Reading a nanobody interface with an ANTAR domain-containing protein

The starting design is a 116-residue nanobody set against an ANTAR domain-containing protein from Actinoplanes, possibly a single domain of it. All structures are models, and every effect on binding is an estimate that no experiment has tested.

Target sequence: MREMTAEKAATEIRQAYGTWKTQGGEGWMRTVEIFRRADLSLDEAAAGVRHLLRTEPTFTAAHDPARLEQTEDDRACQIPLGRDTVGLVVWG

Starting nanobody: EVQLVESGGGLVQAGGSLRLSCAASGSISSINSMGWYRQAPGKQRVVVASINSAGVKNYSNSVKGRFTISRDNAKNTVYLQMNSLKPEDTAVYYCWLLDSDLDLYWGQGTQVTVSS

Structure prediction before any mutation:
Amino acid sequence: MREMTAEKAATEIRQAYGTWKTQGGEGWMRTVEIFRRADLSLDEAAAGVRHLLRTEPTFTAAHDPARLEQTEDDRACQIPLGRDTVGLVVWG
Amino acid sequence: EVQLVESGGGLVQAGGSLRLSCAASGSISSINSMGWYRQAPGKQRVVVASINSAGVKNYSNSVKGRFTISRDNAKNTVYLQMNSLKPEDTAVYYCWLLDSDLDLYWGQGTQVTVSS
């Protein structure tokens, strides 16, 4: 069993966002970009997002209102929070 | 549960301004963040702006510099001041809310129409 804490997952997500920004990303990042850049399970990503929402005042997560019906990968990358999912993250 | 009611939409000429309001009511925990998304005719819905409990604001590039989000914590209300409106801003604008239990809520939307 690998040792992935919420804090380590949060660090991976922050690093993924930073990389995405240097590659030309603007605005809200789709959560699929996290999984393209970090080796996280969905549960690990959810724990990381919850950690960031608690600890990082400039971090925001939002539901992705754009319905992506093209692939299972798109659906699999919506991160569960509470009774729903988030699909967008941003640092302000 | 939580209900969100948007208001302030309408018809305006290009270059004009509108102010949208969204009031949250019901059994509300502390609010983590509130914001707006919009859906233009024939387009998918996209996020426009957000504001969190620390007052940190984020905007899409298409509205940055023209729109300002704000909130009144005492009233559980978020506002979107929309200046220098363009026809491409024509859309249904939806308010959203993420509470401290990380549950998400959305309103029914308010129509904004910007004529050229």
């Amino acid at each position: 069993m690998r040792e992935m804490t919420a804090e380590k997952a949060a660090t991976e997500i922050r690093q993924a966002y930073g990389t995405w920004k240097t590659q030309g990303g603007e605005g809200w990042m789709r959560t699929v970009e996290i999984f393209r850049r970090a080796d996280l399970s969905l549960d690990e990503a959810a724990a990381g997002v919850r950690h960031l929402l608690r600890t990082e005042p400039t971090f925001t997560a939002a539901h992705d209102p754009a319905r992506l019906e093209q692939t299972e990968d798109d659906r699999a990358c919506q991160i569960p929070l509470g009774r729903d999912t988030v699909g967008l993250v941003v640092w302000g | 549960e939580v209900q969100l009611v948007e208001s302030g939409g309408g018809l305006v000429q290009a270059g004009g301004s509108l102010r949208l309001s969204c009031a949250a009511s019901g059994s509300i925990s502390s609010i983590n963040s509130m914001g707006w998304y919009r859906q233009a005719p024939g387009k998918q819905r996209v996020v426009v702006a957000s504001i969190n409990s620390a007052g940190v604001k984020n905007y899409s590039n298409s509205v940055k510099g023209r729109f300002t989000i704000s909130r009144d914590n005492a009233k559980n209300t978020v506002y979107l001041q929309m200046n220098s409106l363009k026809p491409e801003d024509t859309a249904v604008y939806y308010c959203w809310l993420l509470d401290s239990d990380l549950d998400l809520y959305w309103g029914q939307g308010t129509q904004v129409t910007v004529s050229s």

Numbering runs sequentially along each chain, not by an antibody scheme. The binder's framework residues Y37, Q44, R45 and V47 gather around the target's P65 and A66. CDR2 lies across the target's W28, P57, T58, V90 and G92, while CDR3 reaches its R50, L53, A62, L81, R83 and D84. Every swap is made in the binder and judged against the baseline, the best design so far.

The first design, Y59→F, leaves computed binding about the same. This CDR2 residue only grazes the target's W28 with or without its hydroxyl, which suggests that the group contributes little.

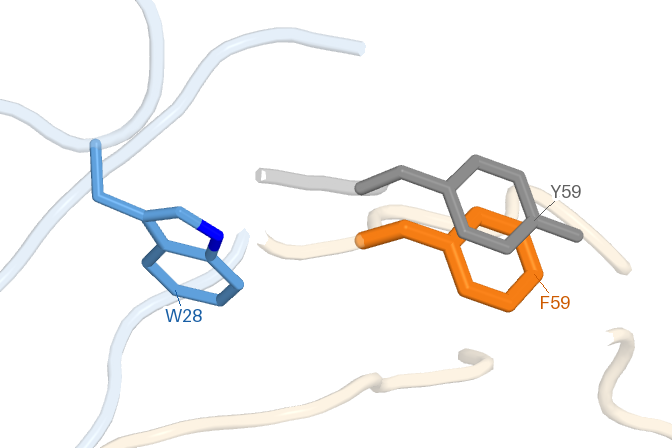
Y59→F beside the target's W28, with the old side chain in gray, the new one in orange and target residues in blue. Here and below, any dashes link polar atoms that lie close in one sampled model; the text counts only contacts that most of the models share.

With N58→G, predicted affinity is lower. The asparagine in CDR2 rests against the target's W28 and V90, whereas the glycine design cannot be placed reliably. Removing the side chain probably costs support and loosens the backbone.

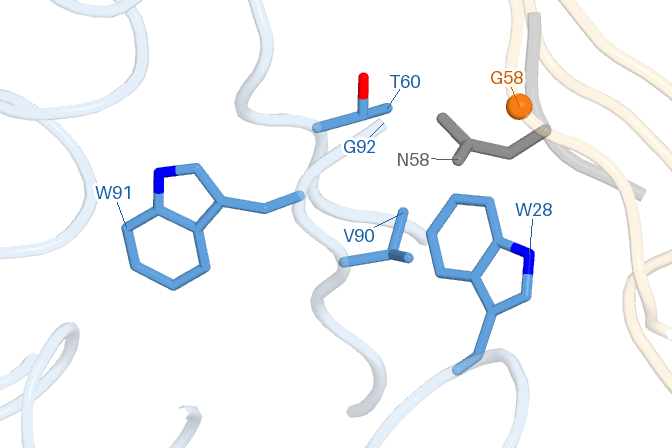
N58→G with the target's W28, T60 and V90 to G92.

N58→H makes no appreciable difference to the modelled interface. Histidine meets the same target residues, W28 and V90, so a compact polar ring appears able to stand in for the amide.

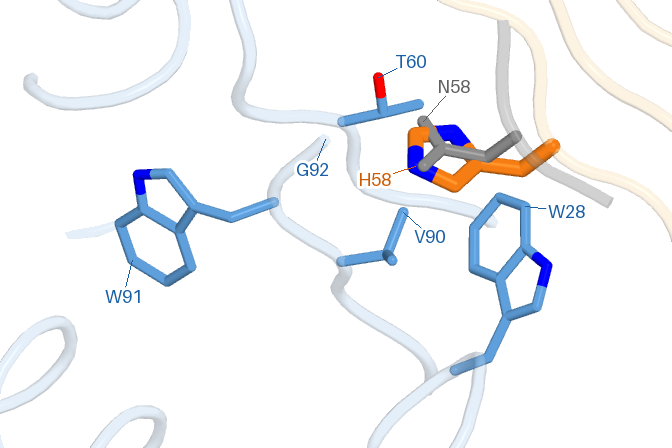
N58→H with the target's W28, T60 and V90 to G92.

For D101→S, computed binding holds level. The CDR3 aspartate only brushes the target's G82, and serine has no consistent partner, so the charge seems dispensable.

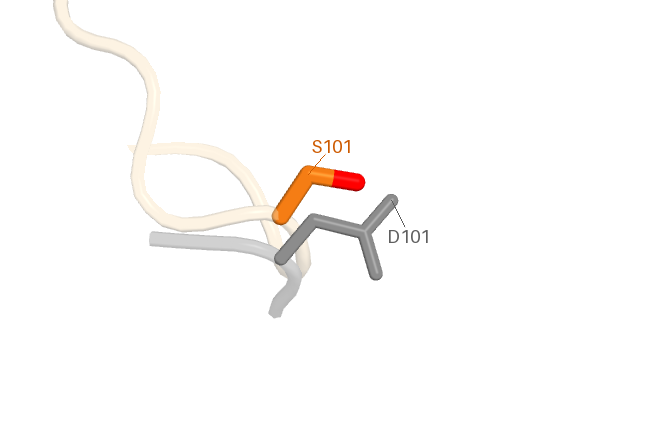
D101→S, with no target residue near enough to be drawn.

N52→T leaves predicted affinity much as it was. Threonine preserves this CDR2 position's hydrogen bond to the backbone of the target's P57. Elsewhere, the binder's W96 leaves the target's A62 and its D103 loses a salt bridge to the target's R83, at no evident net cost.

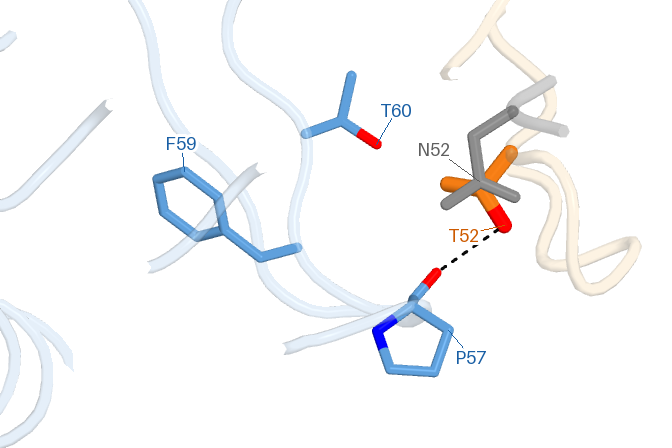
N52→T near the target's P57, F59 and T60.

The paired swaps N32→Y/N58→Q bring no clear change in computed binding. In CDR1, tyrosine leans on the target's L53, which asparagine hardly reached, but the binder's L102 loses that same partner. Glutamine keeps the target's V90 and exchanges W28 for G92. Gains and losses may cancel.

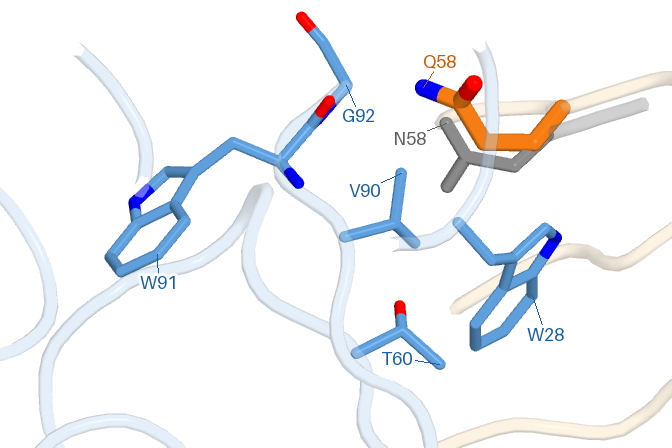
N58→Q with the target's W28, T60 and V90 to G92.

On swapping N58→Y, the modelled interface deteriorates. No dependable binding arrangement emerges to replace asparagine's contacts with the target's W28 and V90. Taken with glycine, histidine and glutamine, this suggests a site that needs a side chain but has limited room.

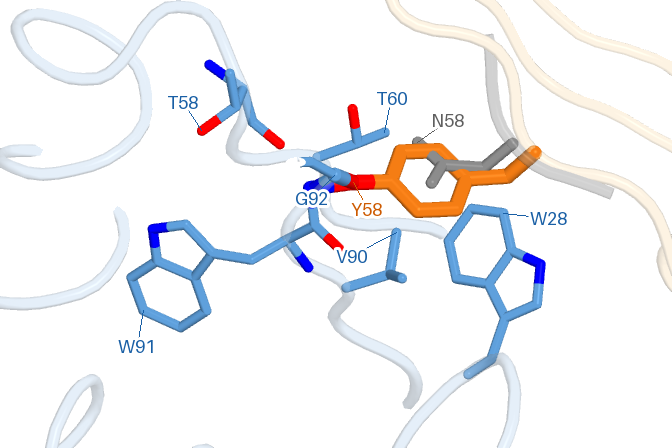
N58→Y among the target's W28, T58, T60 and V90 to G92.

L104→F sends computed binding up. Leucine at this CDR3 position touches only the target's D84, while phenylalanine also reaches A62, H63 and V86. The broad, flat ring plausibly buries nonpolar surface that leucine leaves uncovered. This design becomes the baseline.

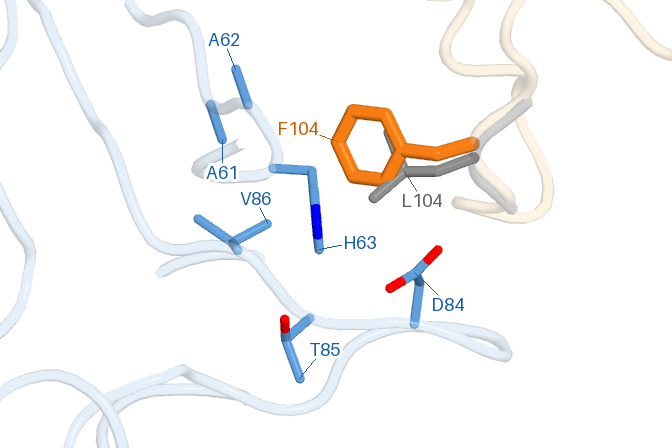
L104→F with the target's A61 to H63 and D84 to V86.

With F104→W, predicted affinity is essentially unchanged. Tryptophan keeps the target's A62 and D84 and gives up H63 and V86, but gains L81, including a hydrogen bond to its backbone. The larger ring seems to trade one set of contacts for another, and phenylalanine stays.

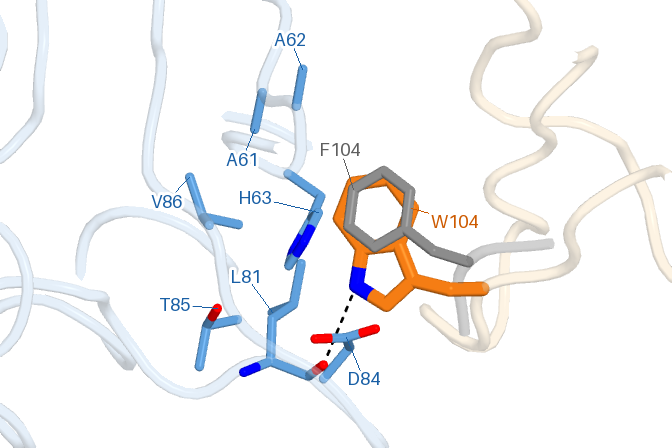
F104→W with the target's A61 to H63, L81 and D84 to V86.

Under V56→T/Y105→D, the modelled interface improves. Threonine in CDR2 has roughly valine's shape and retains the target's T58 and G92, while adding a hydrogen bond to the backbone of P57. In CDR3, aspartate loses tyrosine's hydrogen bond to the target's R83 and has no stable partner in this model. The new bond is an appealing explanation, but neither swap is tested alone. Both enter the baseline.

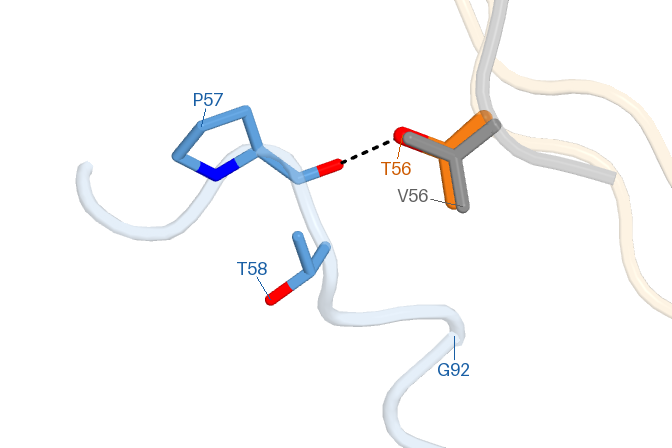
V56→T beside the target's P57, T58 and G92.

Computed binding goes down with D103→G. The CDR3 aspartate lies against the target's R83, pairs with its charge and hydrogen-bonds to its backbone. Glycine merely skims the target's L81 and G82. The binder's framework also loses hydrogen bonds to the target's A66 and E26, so the disturbance appears to spread beyond the loop.

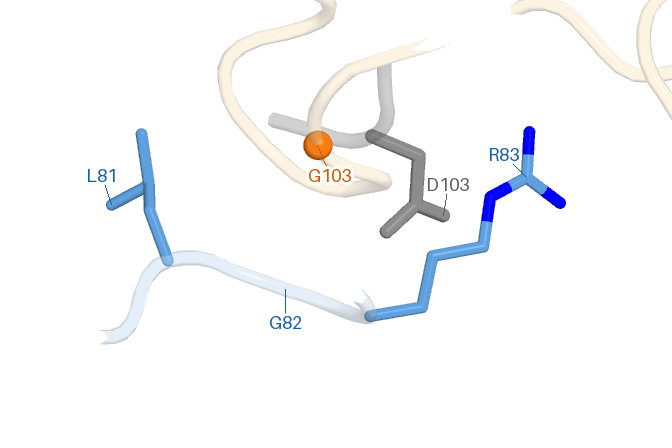
D103→G near the target's L81, G82 and R83.

F104→Y/D105→Y gives lower predicted affinity. Y104 hydrogen-bonds to the target's backbone at A61, A62 and H63 but loses the ring's packing against H63 and D84, while Y105 recovers its bond to R83. Added hydrogen bonds need not repay the cost of stripping water from polar groups, though either swap could be responsible.

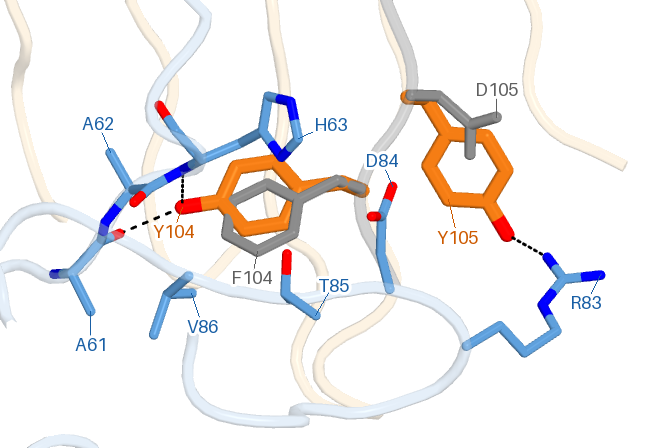
F104→Y/D105→Y with the target's A61 to H63 and R83 to V86.

D103→P brings computed binding down. Proline still touches the target's R83 but forms neither the hydrogen bond nor the salt bridge. Next door, the binder's L102 loses the target's R50 and L81, perhaps because the rigid ring reshapes CDR3.

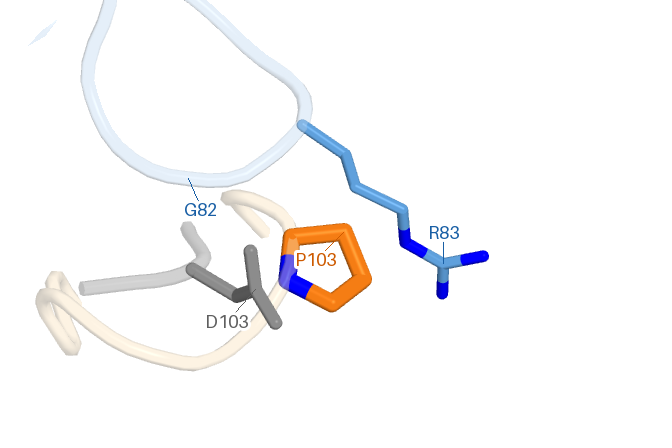
D103→P beside the target's G82 and R83.

After S33→T, predicted affinity is higher. Serine in CDR1 has no regular partner and threonine makes only faint contact with the target's T60, which hardly explains the gain. A branched side chain might steady the loop.

The swap is carried forward. In this baseline, the binder's F104 also reaches the target's L81, the backbones of L102 and F104 hydrogen-bond to the target's G82 and R83 respectively, and D105 forms a salt bridge with R83.

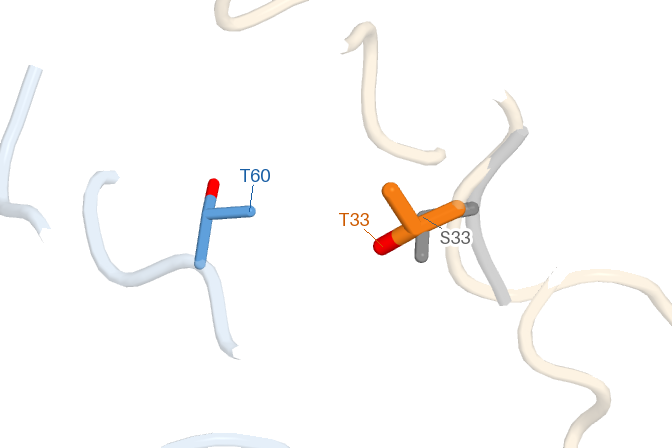
S33→T near the target's T60.

With N32→S/F104→D, the modelled interface deteriorates sharply. Serine gives up only a marginal contact with the target's L53. Aspartate loses the ring's broad footprint, just brushing the target's H63 and D84, and the binder's L98 and L102 lose packing too. Replacing a nonpolar ring with a negative charge near the target's D84 is the likelier cause, although the swaps are not separated.

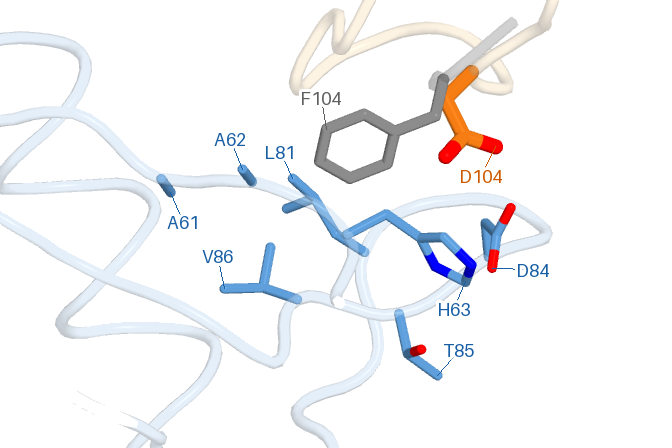
F104→D with the target's A61 to H63, L81 and D84 to V86.

L102→M neither raises nor lowers computed binding appreciably. Methionine keeps the target's L81 and the backbone hydrogen bond to G82, and trades R50 for L53. Either hydrophobic side chain appears to serve.

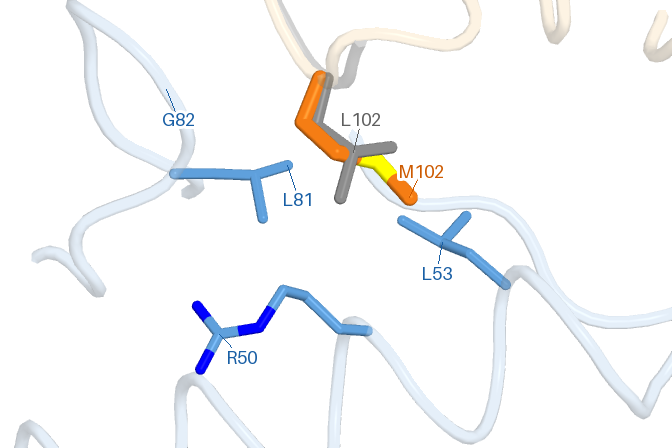
L102→M among the target's R50, L53, L81 and G82.

Predicted affinity is far lower for L98→E/F104→I. In CDR3, leucine sits against the target's L53, while glutamate only grazes L53 and A61. Isoleucine retains the target's H63 and D84 but loses A62, L81 and V86. A charge beside a nonpolar patch and the loss of the ring could each hurt, and their shares are unknown.

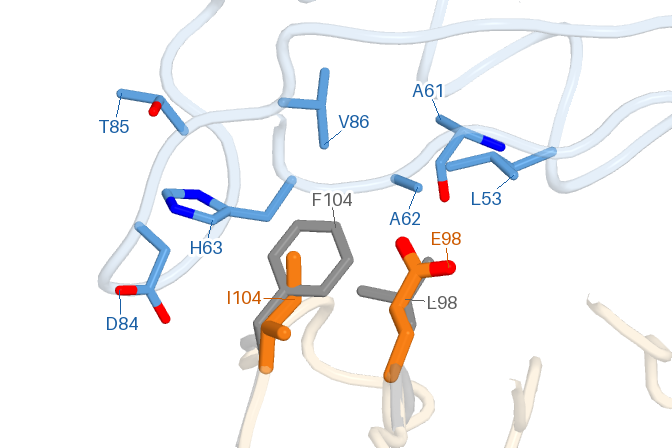
L98→E/F104→I with the target's L53, A61 to H63 and D84 to V86.

D103→Q leaves the modelled interface about as good as before. Glutamine touches the target's G82 and keeps the hydrogen bond to the backbone of R83, although the salt bridges from binder positions 103 and 105 both vanish. Since glycine and proline lack that hydrogen bond, it seems to matter more than the charge.

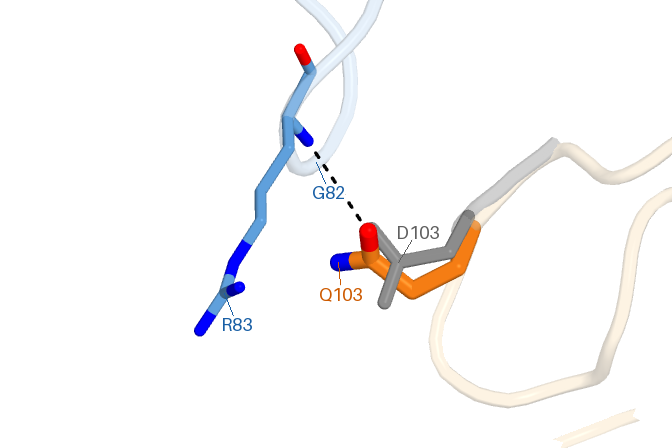
D103→Q beside the target's G82 and R83.

With A54→E, computed binding goes down. Both side chains rest against the target's P57 from CDR2. The binder's D105 loses its salt bridge, but that was tolerated in the previous design, so the contacts leave the drop unexplained. A charge may be costly beside the nonpolar proline ring.

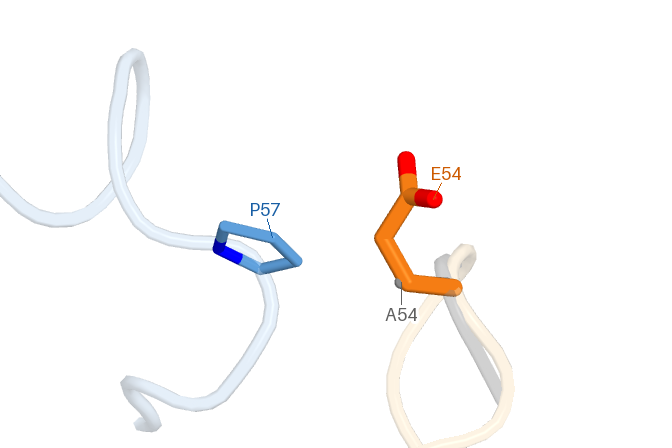
A54→E next to the target's P57.

The best design overall carries S33→T/V56→T/L104→F/Y105→D. Its predicted affinity is far higher than that of the start, and its interface is modelled with confidence.

Final nanobody: EVQLVESGGGLVQAGGSLRLSCAASGSISSINTMGWYRQAPGKQRVVVASINSAGTKNYSNSVKGRFTISRDNAKNTVYLQMNSLKPEDTAVYYCWLLDSDLDFDWGQGTQVTVSS

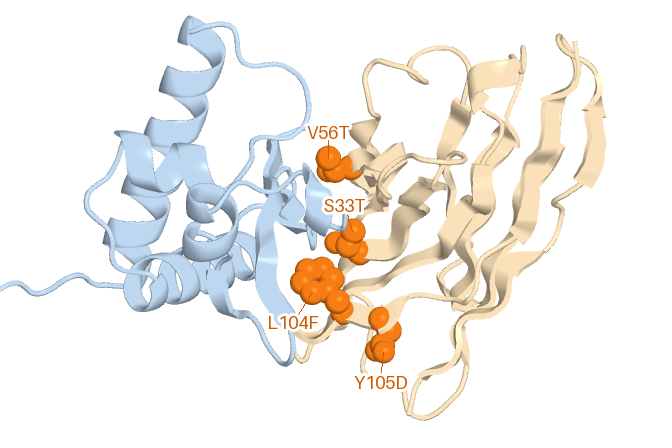
The final complex, with the target in pale blue, the binder in pale orange and side chains that differ from the start as orange spheres.

For this target, the predictions favor a nonpolar aromatic ring at binder position 104, phenylalanine or tryptophan, over the target's surface around A62, L81 and D84. Beside it, they favor aspartate or glutamine at 103 to bond with the backbone of the target's R83, and leucine or methionine at 102 against its L81. The binder's L98 against the target's L53, and its framework contacts around the target's P65 and A66, remain in the best model.

In CDR2, the predictions favor a medium-sized polar side chain at 58, asparagine or threonine at 52 to bond with the backbone of the target's P57, and alanine over glutamate at 54. Threonine is preferred at 33 in CDR1, while T56 and D105 are supported only as a pair. The swaps to avoid in the binder are glycine or tyrosine at 58, glycine or proline at 103, and glutamate at 54. On the less direct evidence of paired swaps, the predictions also disfavor glutamate at 98 and aspartate, isoleucine or tyrosine at 104.